# Changes to a nanobody against a DUF2218 domain-containing protein

The target is a DUF2218 domain-containing protein from Gammaproteobacteria.

Target sequence: MHESSAQIVTSSGQRLINRLCKHWAHKLEVDADQGRVVFDGGLCLMSADEDALRVQLQADDAERLELLKGVVASHLERMAGKEELEIRWQ

Starting nanobody, numbered sequentially along the chain: QVQLVESGGGLVQAGGSLRLSCAASGFTSDDGLDAWFRRAPGKEREFVAAILGFDDSAYYTDSVKGRFTISRDHAKNTVSLQMNSLRPEDTAVYYCARYQLVRTGGRLRFYLYWGQGTRVTVSA

Predicted structure:
């Protein structure tokens, strides 16, 4: 199992989770209440508090993990609109 | 059915340049991306660069930043990797990959597709 995470400073975390889950709800397996999105050989888990959005990625291999980082980060940036997000994967 | 075919590999001296190309049989969806990976002798395949289907923004592994540029030609449906300032440690087989939504039966799923690879050798 390969994993990576990001903690993103934002007060819009729950809104971002909701928008992202809604975007993928008709395409992928999504549990919006748990901030959970299932990919082929991968998983994205999101949670938010007042000041941060936390994203955890799991993947079956290193290649899928790197691709998920790109997919998830780009969609979060698009959903954030004018707000700039600093996304650093650990 | 997605088919990816790499070209442009070869032998080049350190400090030189090569441009790799990946011809694809279809377009990358807005939710997906194309990427280059490489496998050096005796090592695992590693990520090099990716270009997003949504807006063509790009991401790179640290060791290639400033030297490699990934790009897409929408008219020809090709993804390219311009490799400048090549070093012997860039020697590898380079693979094109596509990660995107595909309809399978009644459901959409993300699939990871690979090309056959093209060999790049950088001599000292």

All structures and outcomes here are computed rather than measured, so every effect on binding is a prediction.

1. D31Y + F54D alters two binder loops. In CDR1, D31 hydrogen-bonds to target H23, W24 and H75 and forms salt bridges with K27 and R78, while F54 in CDR2 rests against target R78. The design underperforms the starting nanobody in silico. Its pose is too uncertain to assign contacts, but removing a carboxylate from a basic patch is a plausible cost.

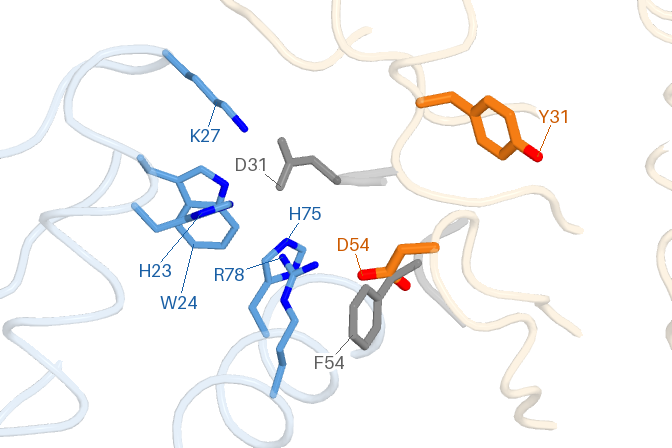
D31Y + F54D laid onto the earlier pose near target H23, W24, K27, H75 and R78, with old side chains gray, new ones orange and target residues blue. Throughout, dashed lines are the polar contacts of just the one model drawn; the text follows the consensus of the predictions, so the two can differ.

2. Y59N + F110A replaces a CDR2 tyrosine that grazes target A73, S74 and E77, and a CDR3 phenylalanine packed against target L28 and F39. In silico, it underperforms the start by a wide margin. No reliable pose emerges. Alanine probably cannot cover the hydrophobic pair, although either lost ring could matter.

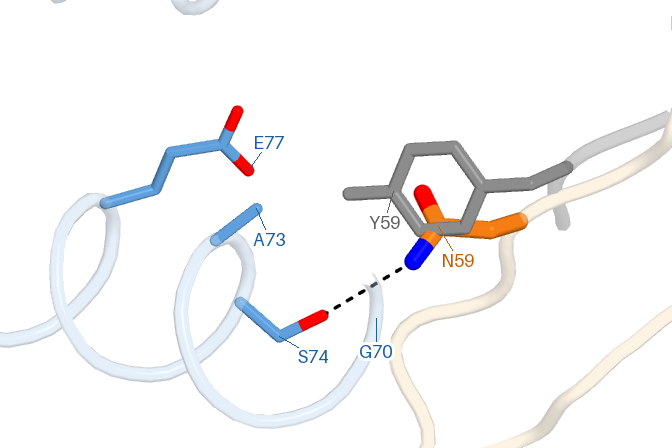
Y59N with target G70, A73, S74 and E77.

3. L52F + F110L enlarges the CDR2 residue lying against target S74 and puts leucine where F110 meets target L28 and F39. This design greatly underperforms the start in silico and cannot be placed with confidence. Hydrophobicity alone may be insufficient at 110, or a ring at 52 may crowd the target helix.

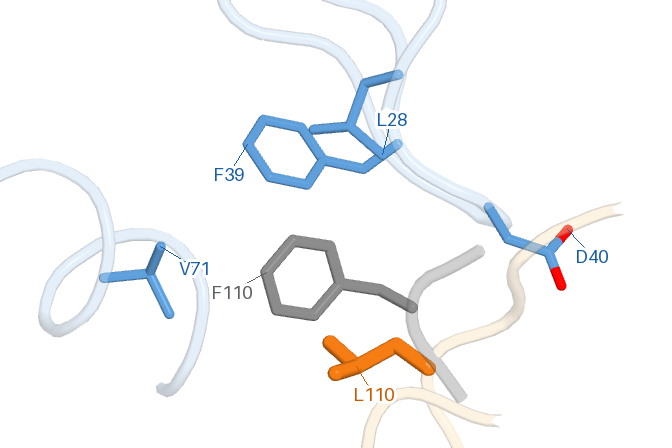
F110L with target L28, F39, D40 and V71.

4. R107T + L112H changes CDR3, where R107 only brushes target E29 and L112 packs against target R64 and L67. The pair underperforms the start heavily in silico. The new contacts are unresolved, but polar histidine may be a poor partner for the target's leucine and the aliphatic stem of its arginine.

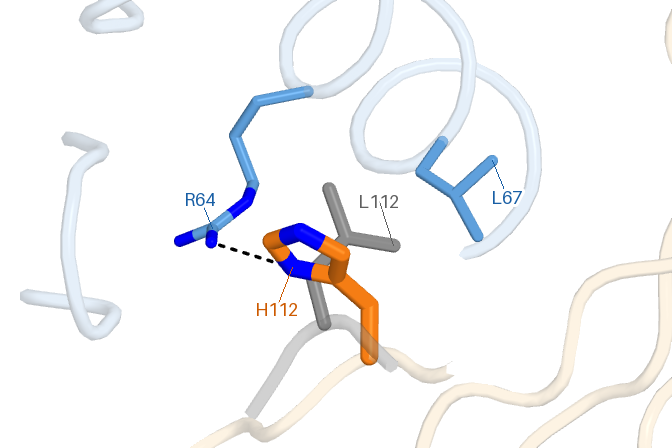
L112H with target R64 and L67.

5. L52D + L108Y + L112F replaces three leucines: L52 on target S74, L108 of CDR3 on target K27, and L112 on target R64 and L67. The result underperforms the start in silico. Without a dependable pose, the added charge and the two bulkier rings all remain possible causes.

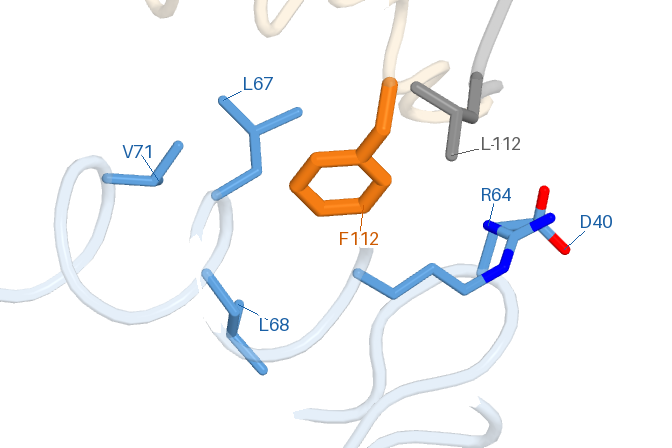
L112F with target D40, R64, L67, L68 and V71.

6. L101E + L108K + Y111L lies within CDR3, whose L101 and L108 both lean on target K27 while Y111 skims target D40. In silico, the design greatly underperforms the start. Its placement is uncertain. Charged side chains may sacrifice the nonpolar packing that the leucines offer along the target lysine.

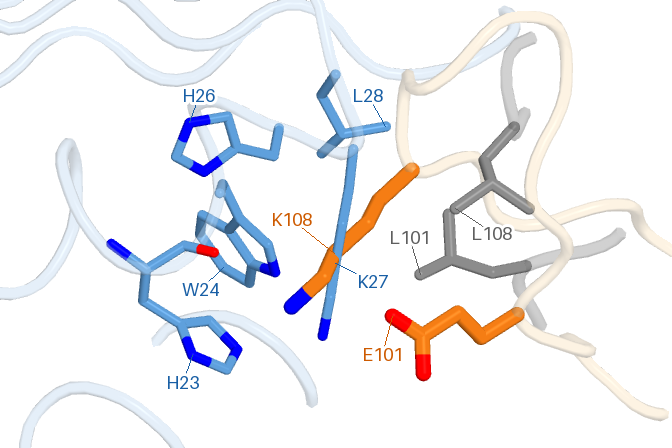
L101E + L108K laid onto the earlier pose near target H23, W24, H26, K27 and L28.

7. Y99M + L101D + F110R changes the CDR3 residues covering target L67 and V71 (Y99), K27 (L101), and L28 and F39 (F110). It underperforms the start by a large margin in silico and yields no trustworthy pose. Arginine seems ill suited to the hydrophobic pair, though its effect is not isolated.

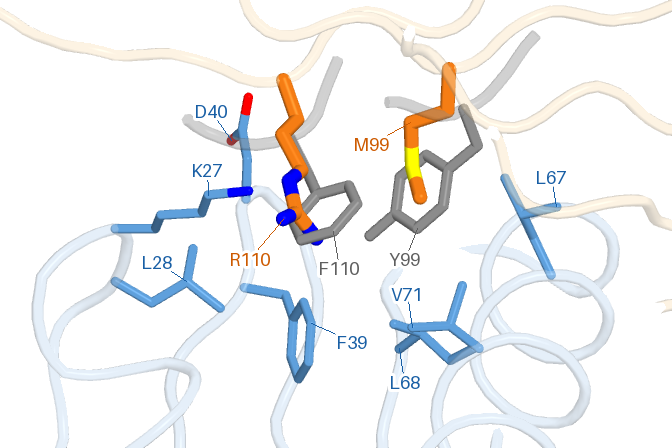
Y99M + F110R with target K27, L28, F39, D40, L67, L68 and V71.

8. L33M + F110L + Y111H alters L33 in CDR1, which sits on target L67, G70 and V71, along with F110 on target L28 and F39 and Y111 at the edge of target D40. The combination strongly underperforms the start in silico, with its geometry unresolved. Sharing F110L with design 3 makes the missing ring a suspect.

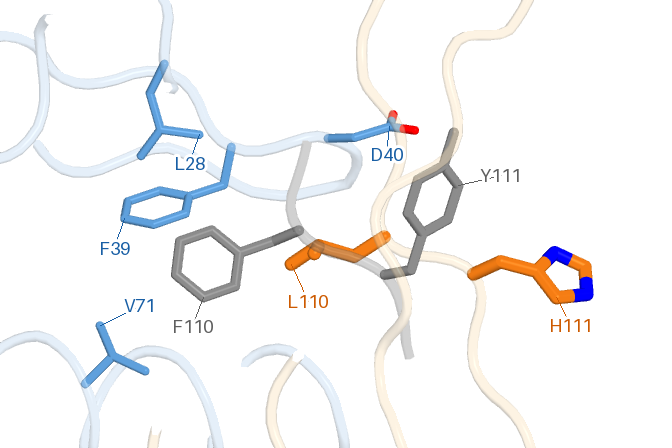
F110L + Y111H with target L28, F39, D40 and V71.

9. L101I + R107Y + F110V replaces residues that respectively pack against target K27, graze E29, and cover L28 and F39. Against the start, it underperforms severely in silico. No contacts can be assigned with confidence, but valine may be too short to fill the space phenylalanine occupies.

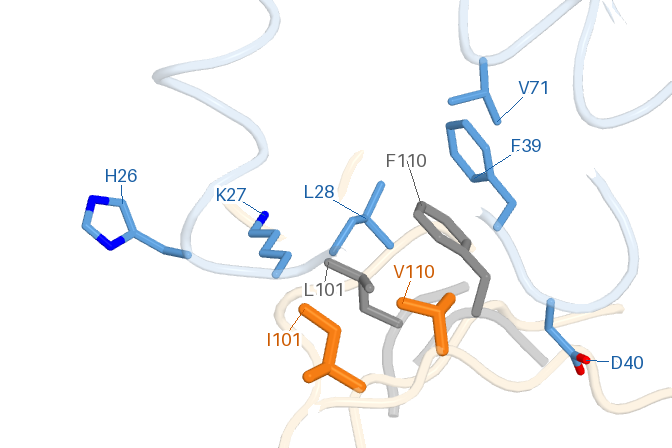
L101I + F110V with target H26, K27, L28, F39, D40 and V71.

10. D30N + L33W + L52Q changes D30 in CDR1, which lightly touches target H75, plus L33 on target L67, G70 and V71 and L52 on target S74. It greatly underperforms the start in silico. The pose is unreliable, so crowding of the helix by tryptophan or glutamine is only a possibility.

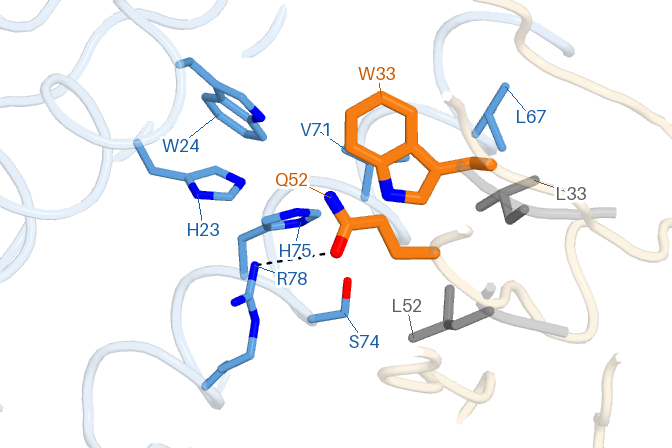
L33W + L52Q with target H23, W24, L67, V71, S74, H75 and R78.

11. L52A + D55N shortens the CDR2 leucine on target S74 and neutralizes a nearby aspartate that has no lasting target contact. The design outperforms the start by a wide margin in silico, and both changes carry forward. A52 and N55 only graze target S74, but binder F54 gains packing against target S74 and H75, and binder Y59 against target A73. Less bulk, less negative charge or both may let CDR2 settle closer to the helix.

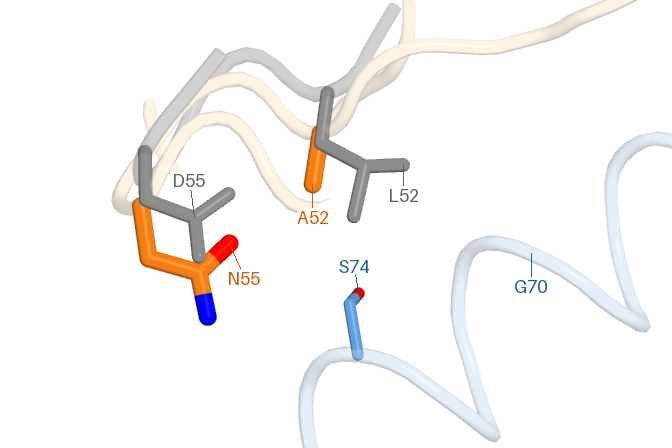
L52A + D55N with target G70 and S74.

12. D31Q + F110Y + L112F is made on design 11. There, D31 bonds to target H23, W24, K27 and H75, F110 covers target L28 and F39 and hydrogen-bonds through its backbone to D40, and L112 meets target R64 and L67. In silico, it greatly underperforms the best design so far. Both new rings keep their packing partners, but Y110 lacks the backbone bond and Q31 holds no steady contact. The lost polar interactions are the likely cost.

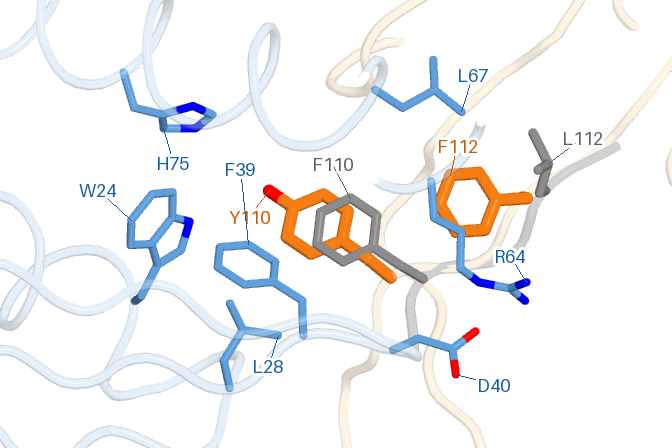
F110Y + L112F with target W24, L28, F39, D40, R64, L67 and H75.

13. G32S + F54Y changes a CDR1 glycine with no stable target contact and adds a hydroxyl to the ring lying on target S74, H75 and R78. The pair underperforms design 11 in silico. S32 adds no contact, and Y54 keeps only target R78. The hydroxyl may displace the ring, or serine may restrict the shape of CDR1.

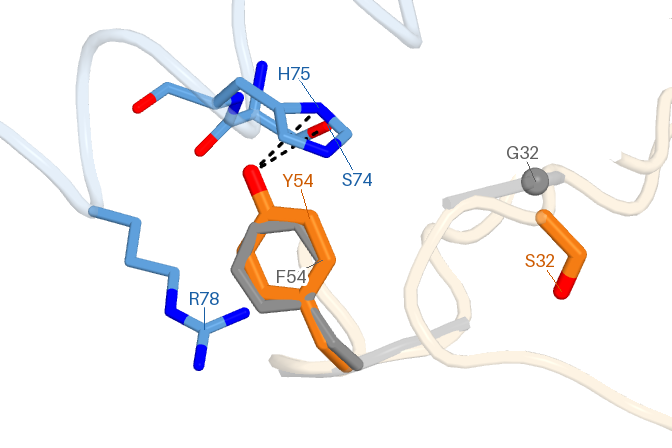
G32S + F54Y with target S74, H75 and R78.

14. S57G + Y59M alters CDR2, where S57 brushes target E77. Y59 now packs against target G70, A73 and S74 and hydrogen-bonds to E77 and the S74 backbone. The design roughly matches design 11 in silico and is not kept. G57 has no steady contact and M59 retains only target G70. The contacts do not explain why so much can be lost at so little cost.

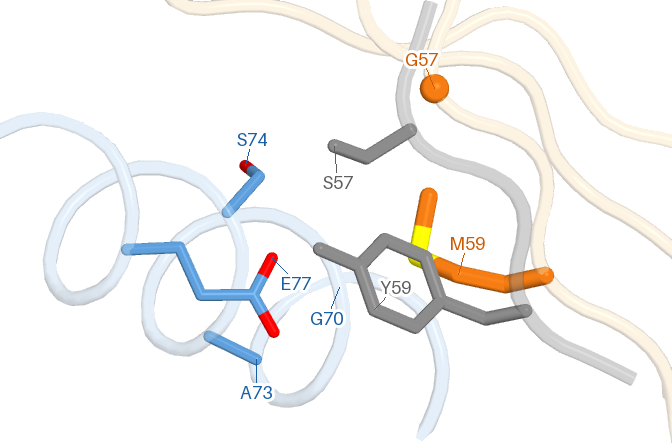
S57G + Y59M with target G70, A73, S74 and E77.

15. T28L + F54I + L108P touches all three loops. Binder T28 in CDR1 has no steady contact, F54 covers target S74, H75 and R78, and L108 rests on target K27. This design outperforms design 11 in silico and becomes the best design so far, with all three changes retained. I54 keeps the same packing partners and adds a hydrogen bond from its backbone to target R78. Binder N55 and S57 gain hydrogen bonds to the target's S74 backbone and E77, respectively. Binder L28 stays unengaged, and P108 only skims target K27. A closer CDR2 fit is the likeliest reason, though no single change can be credited.

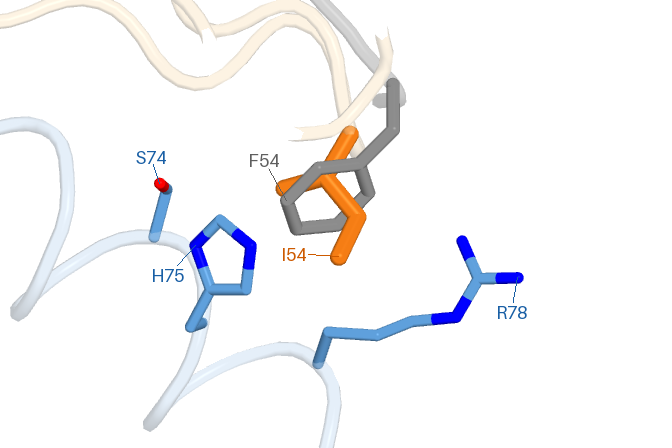
F54I with target S74, H75 and R78.

16. D30K + Y99F reverses a CDR1 charge at the fringe of target H75 and removes the hydroxyl from the CDR3 ring on target L67 and V71. In silico it is about level with design 15, which stays in place. K30 remains peripheral, and F99 keeps both partners while adding target L68. The hydroxyl appears dispensable on this hydrophobic surface.

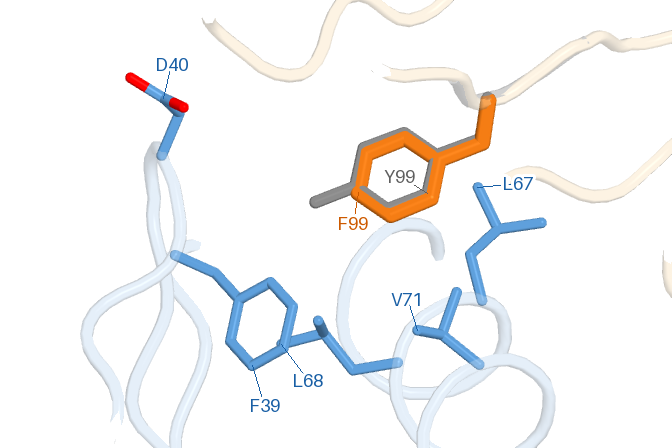
Y99F with target F39, D40, L67, L68 and V71.

17. L33N + Y59N + P108E replaces L33 on target L67, G70 and V71, Y59 along target G70, A73, S74 and E77, and P108 beside target K27. It underperforms the best design so far by a large margin in silico. N33 retains only target L67, adding a hydrogen bond to its backbone, N59 disengages, and E108 stays marginal. Binder S57 loses its bond to target E77, N55 switches from target S74 to E77, and R109 stops packing against target D40, although Y99 gains target L68. Since design 14 tolerates losing most Y59 contacts, reduced hydrophobic cover at 33 is the stronger suspect.

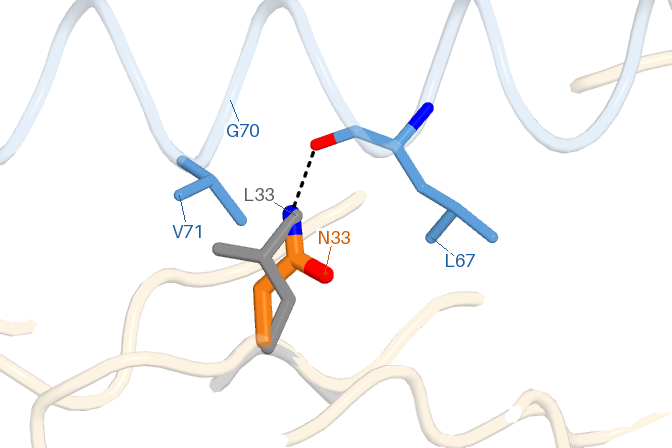
L33N with target L67, G70 and V71.

18. D30A + I54H trims the aspartate grazing target H75 and replaces the isoleucine that covers target S74, H75 and R78 and bonds to R78 through its backbone. The design underperforms design 15 in silico. A30 remains peripheral. H54 keeps the packing and hydrogen-bonds to the target S74 backbone, but its bond to target R78 is gone, as is that from binder N55 to target S74. The exchange appears unfavorable.

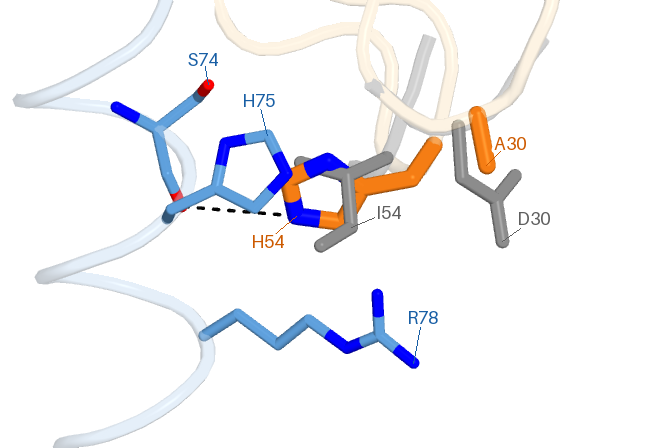
D30A + I54H with target S74, H75 and R78.

19. D31Q + A52Q neutralizes the aspartate bonded to target H23, W24, K27 and H75 and lengthens the alanine next to target S74. In silico, it greatly underperforms design 15. Q31 still hydrogen-bonds to target H23 and H75 but loses W24 and the K27 salt bridge. Q52 packs against and hydrogen-bonds to target S74, while binder I54 loses target S74 and H75, and binder N55 loses its bond to the S74 backbone. Both the missing charge and renewed bulk in CDR2 probably contribute.

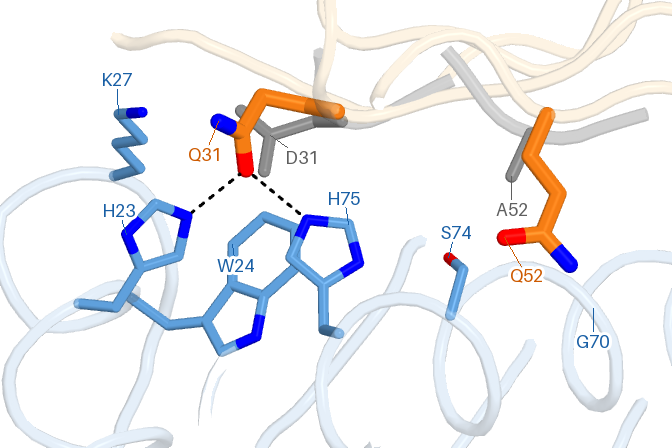
D31Q + A52Q with target H23, W24, K27, G70, S74 and H75.

The best design overall is design 15, which carries T28L + L52A + F54I + D55N + L108P. It far outperforms the starting nanobody in silico, and its interface is predicted with confidence.

Final sequence: QVQLVESGGGLVQAGGSLRLSCAASGFLSDDGLDAWFRRAPGKEREFVAAIAGINDSAYYTDSVKGRFTISRDHAKNTVSLQMNSLRPEDTAVYYCARYQLVRTGGRPRFYLYWGQGTRVTVSA

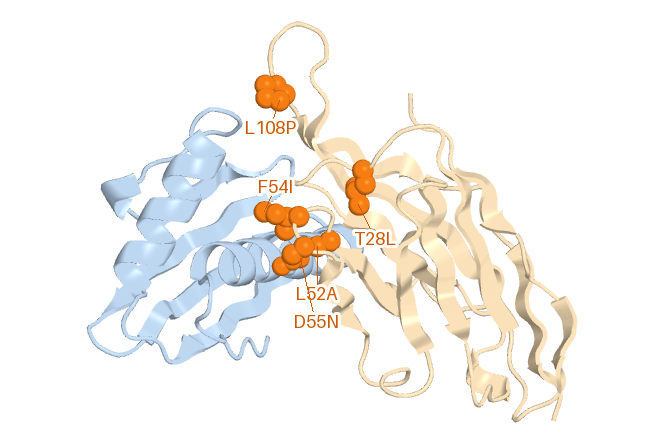
The final complex, with the target pale blue, the binder pale orange and side chains that differ from the start as orange spheres.

The predictions favor hydrophobic cover for the target helix around L67 and V71, supplied by leucine at binder positions 33 and 112 and tyrosine or phenylalanine at 99. They also favor aspartate at 31, facing target H23, W24, K27 and H75, and phenylalanine at 110, facing target L28 and F39. Binder L101 rests on target K27. The salt bridge from binder R109 to target D40 and the contacts of framework F37, R45, F47 and W114 around target E63 and E66 persist but are untested.

Along target S74 to R78, the favored CDR2 combines a small residue at 52, nonpolar isoleucine at 54 and neutral asparagine at 55, while positions 57 and 59 show some tolerance. The predictions argue against replacing F110, removing the charge at 31, restoring bulk at 52, or putting polar or larger side chains at 33, 54 or 112. Because every design combines changes, each of these preferences remains an inference.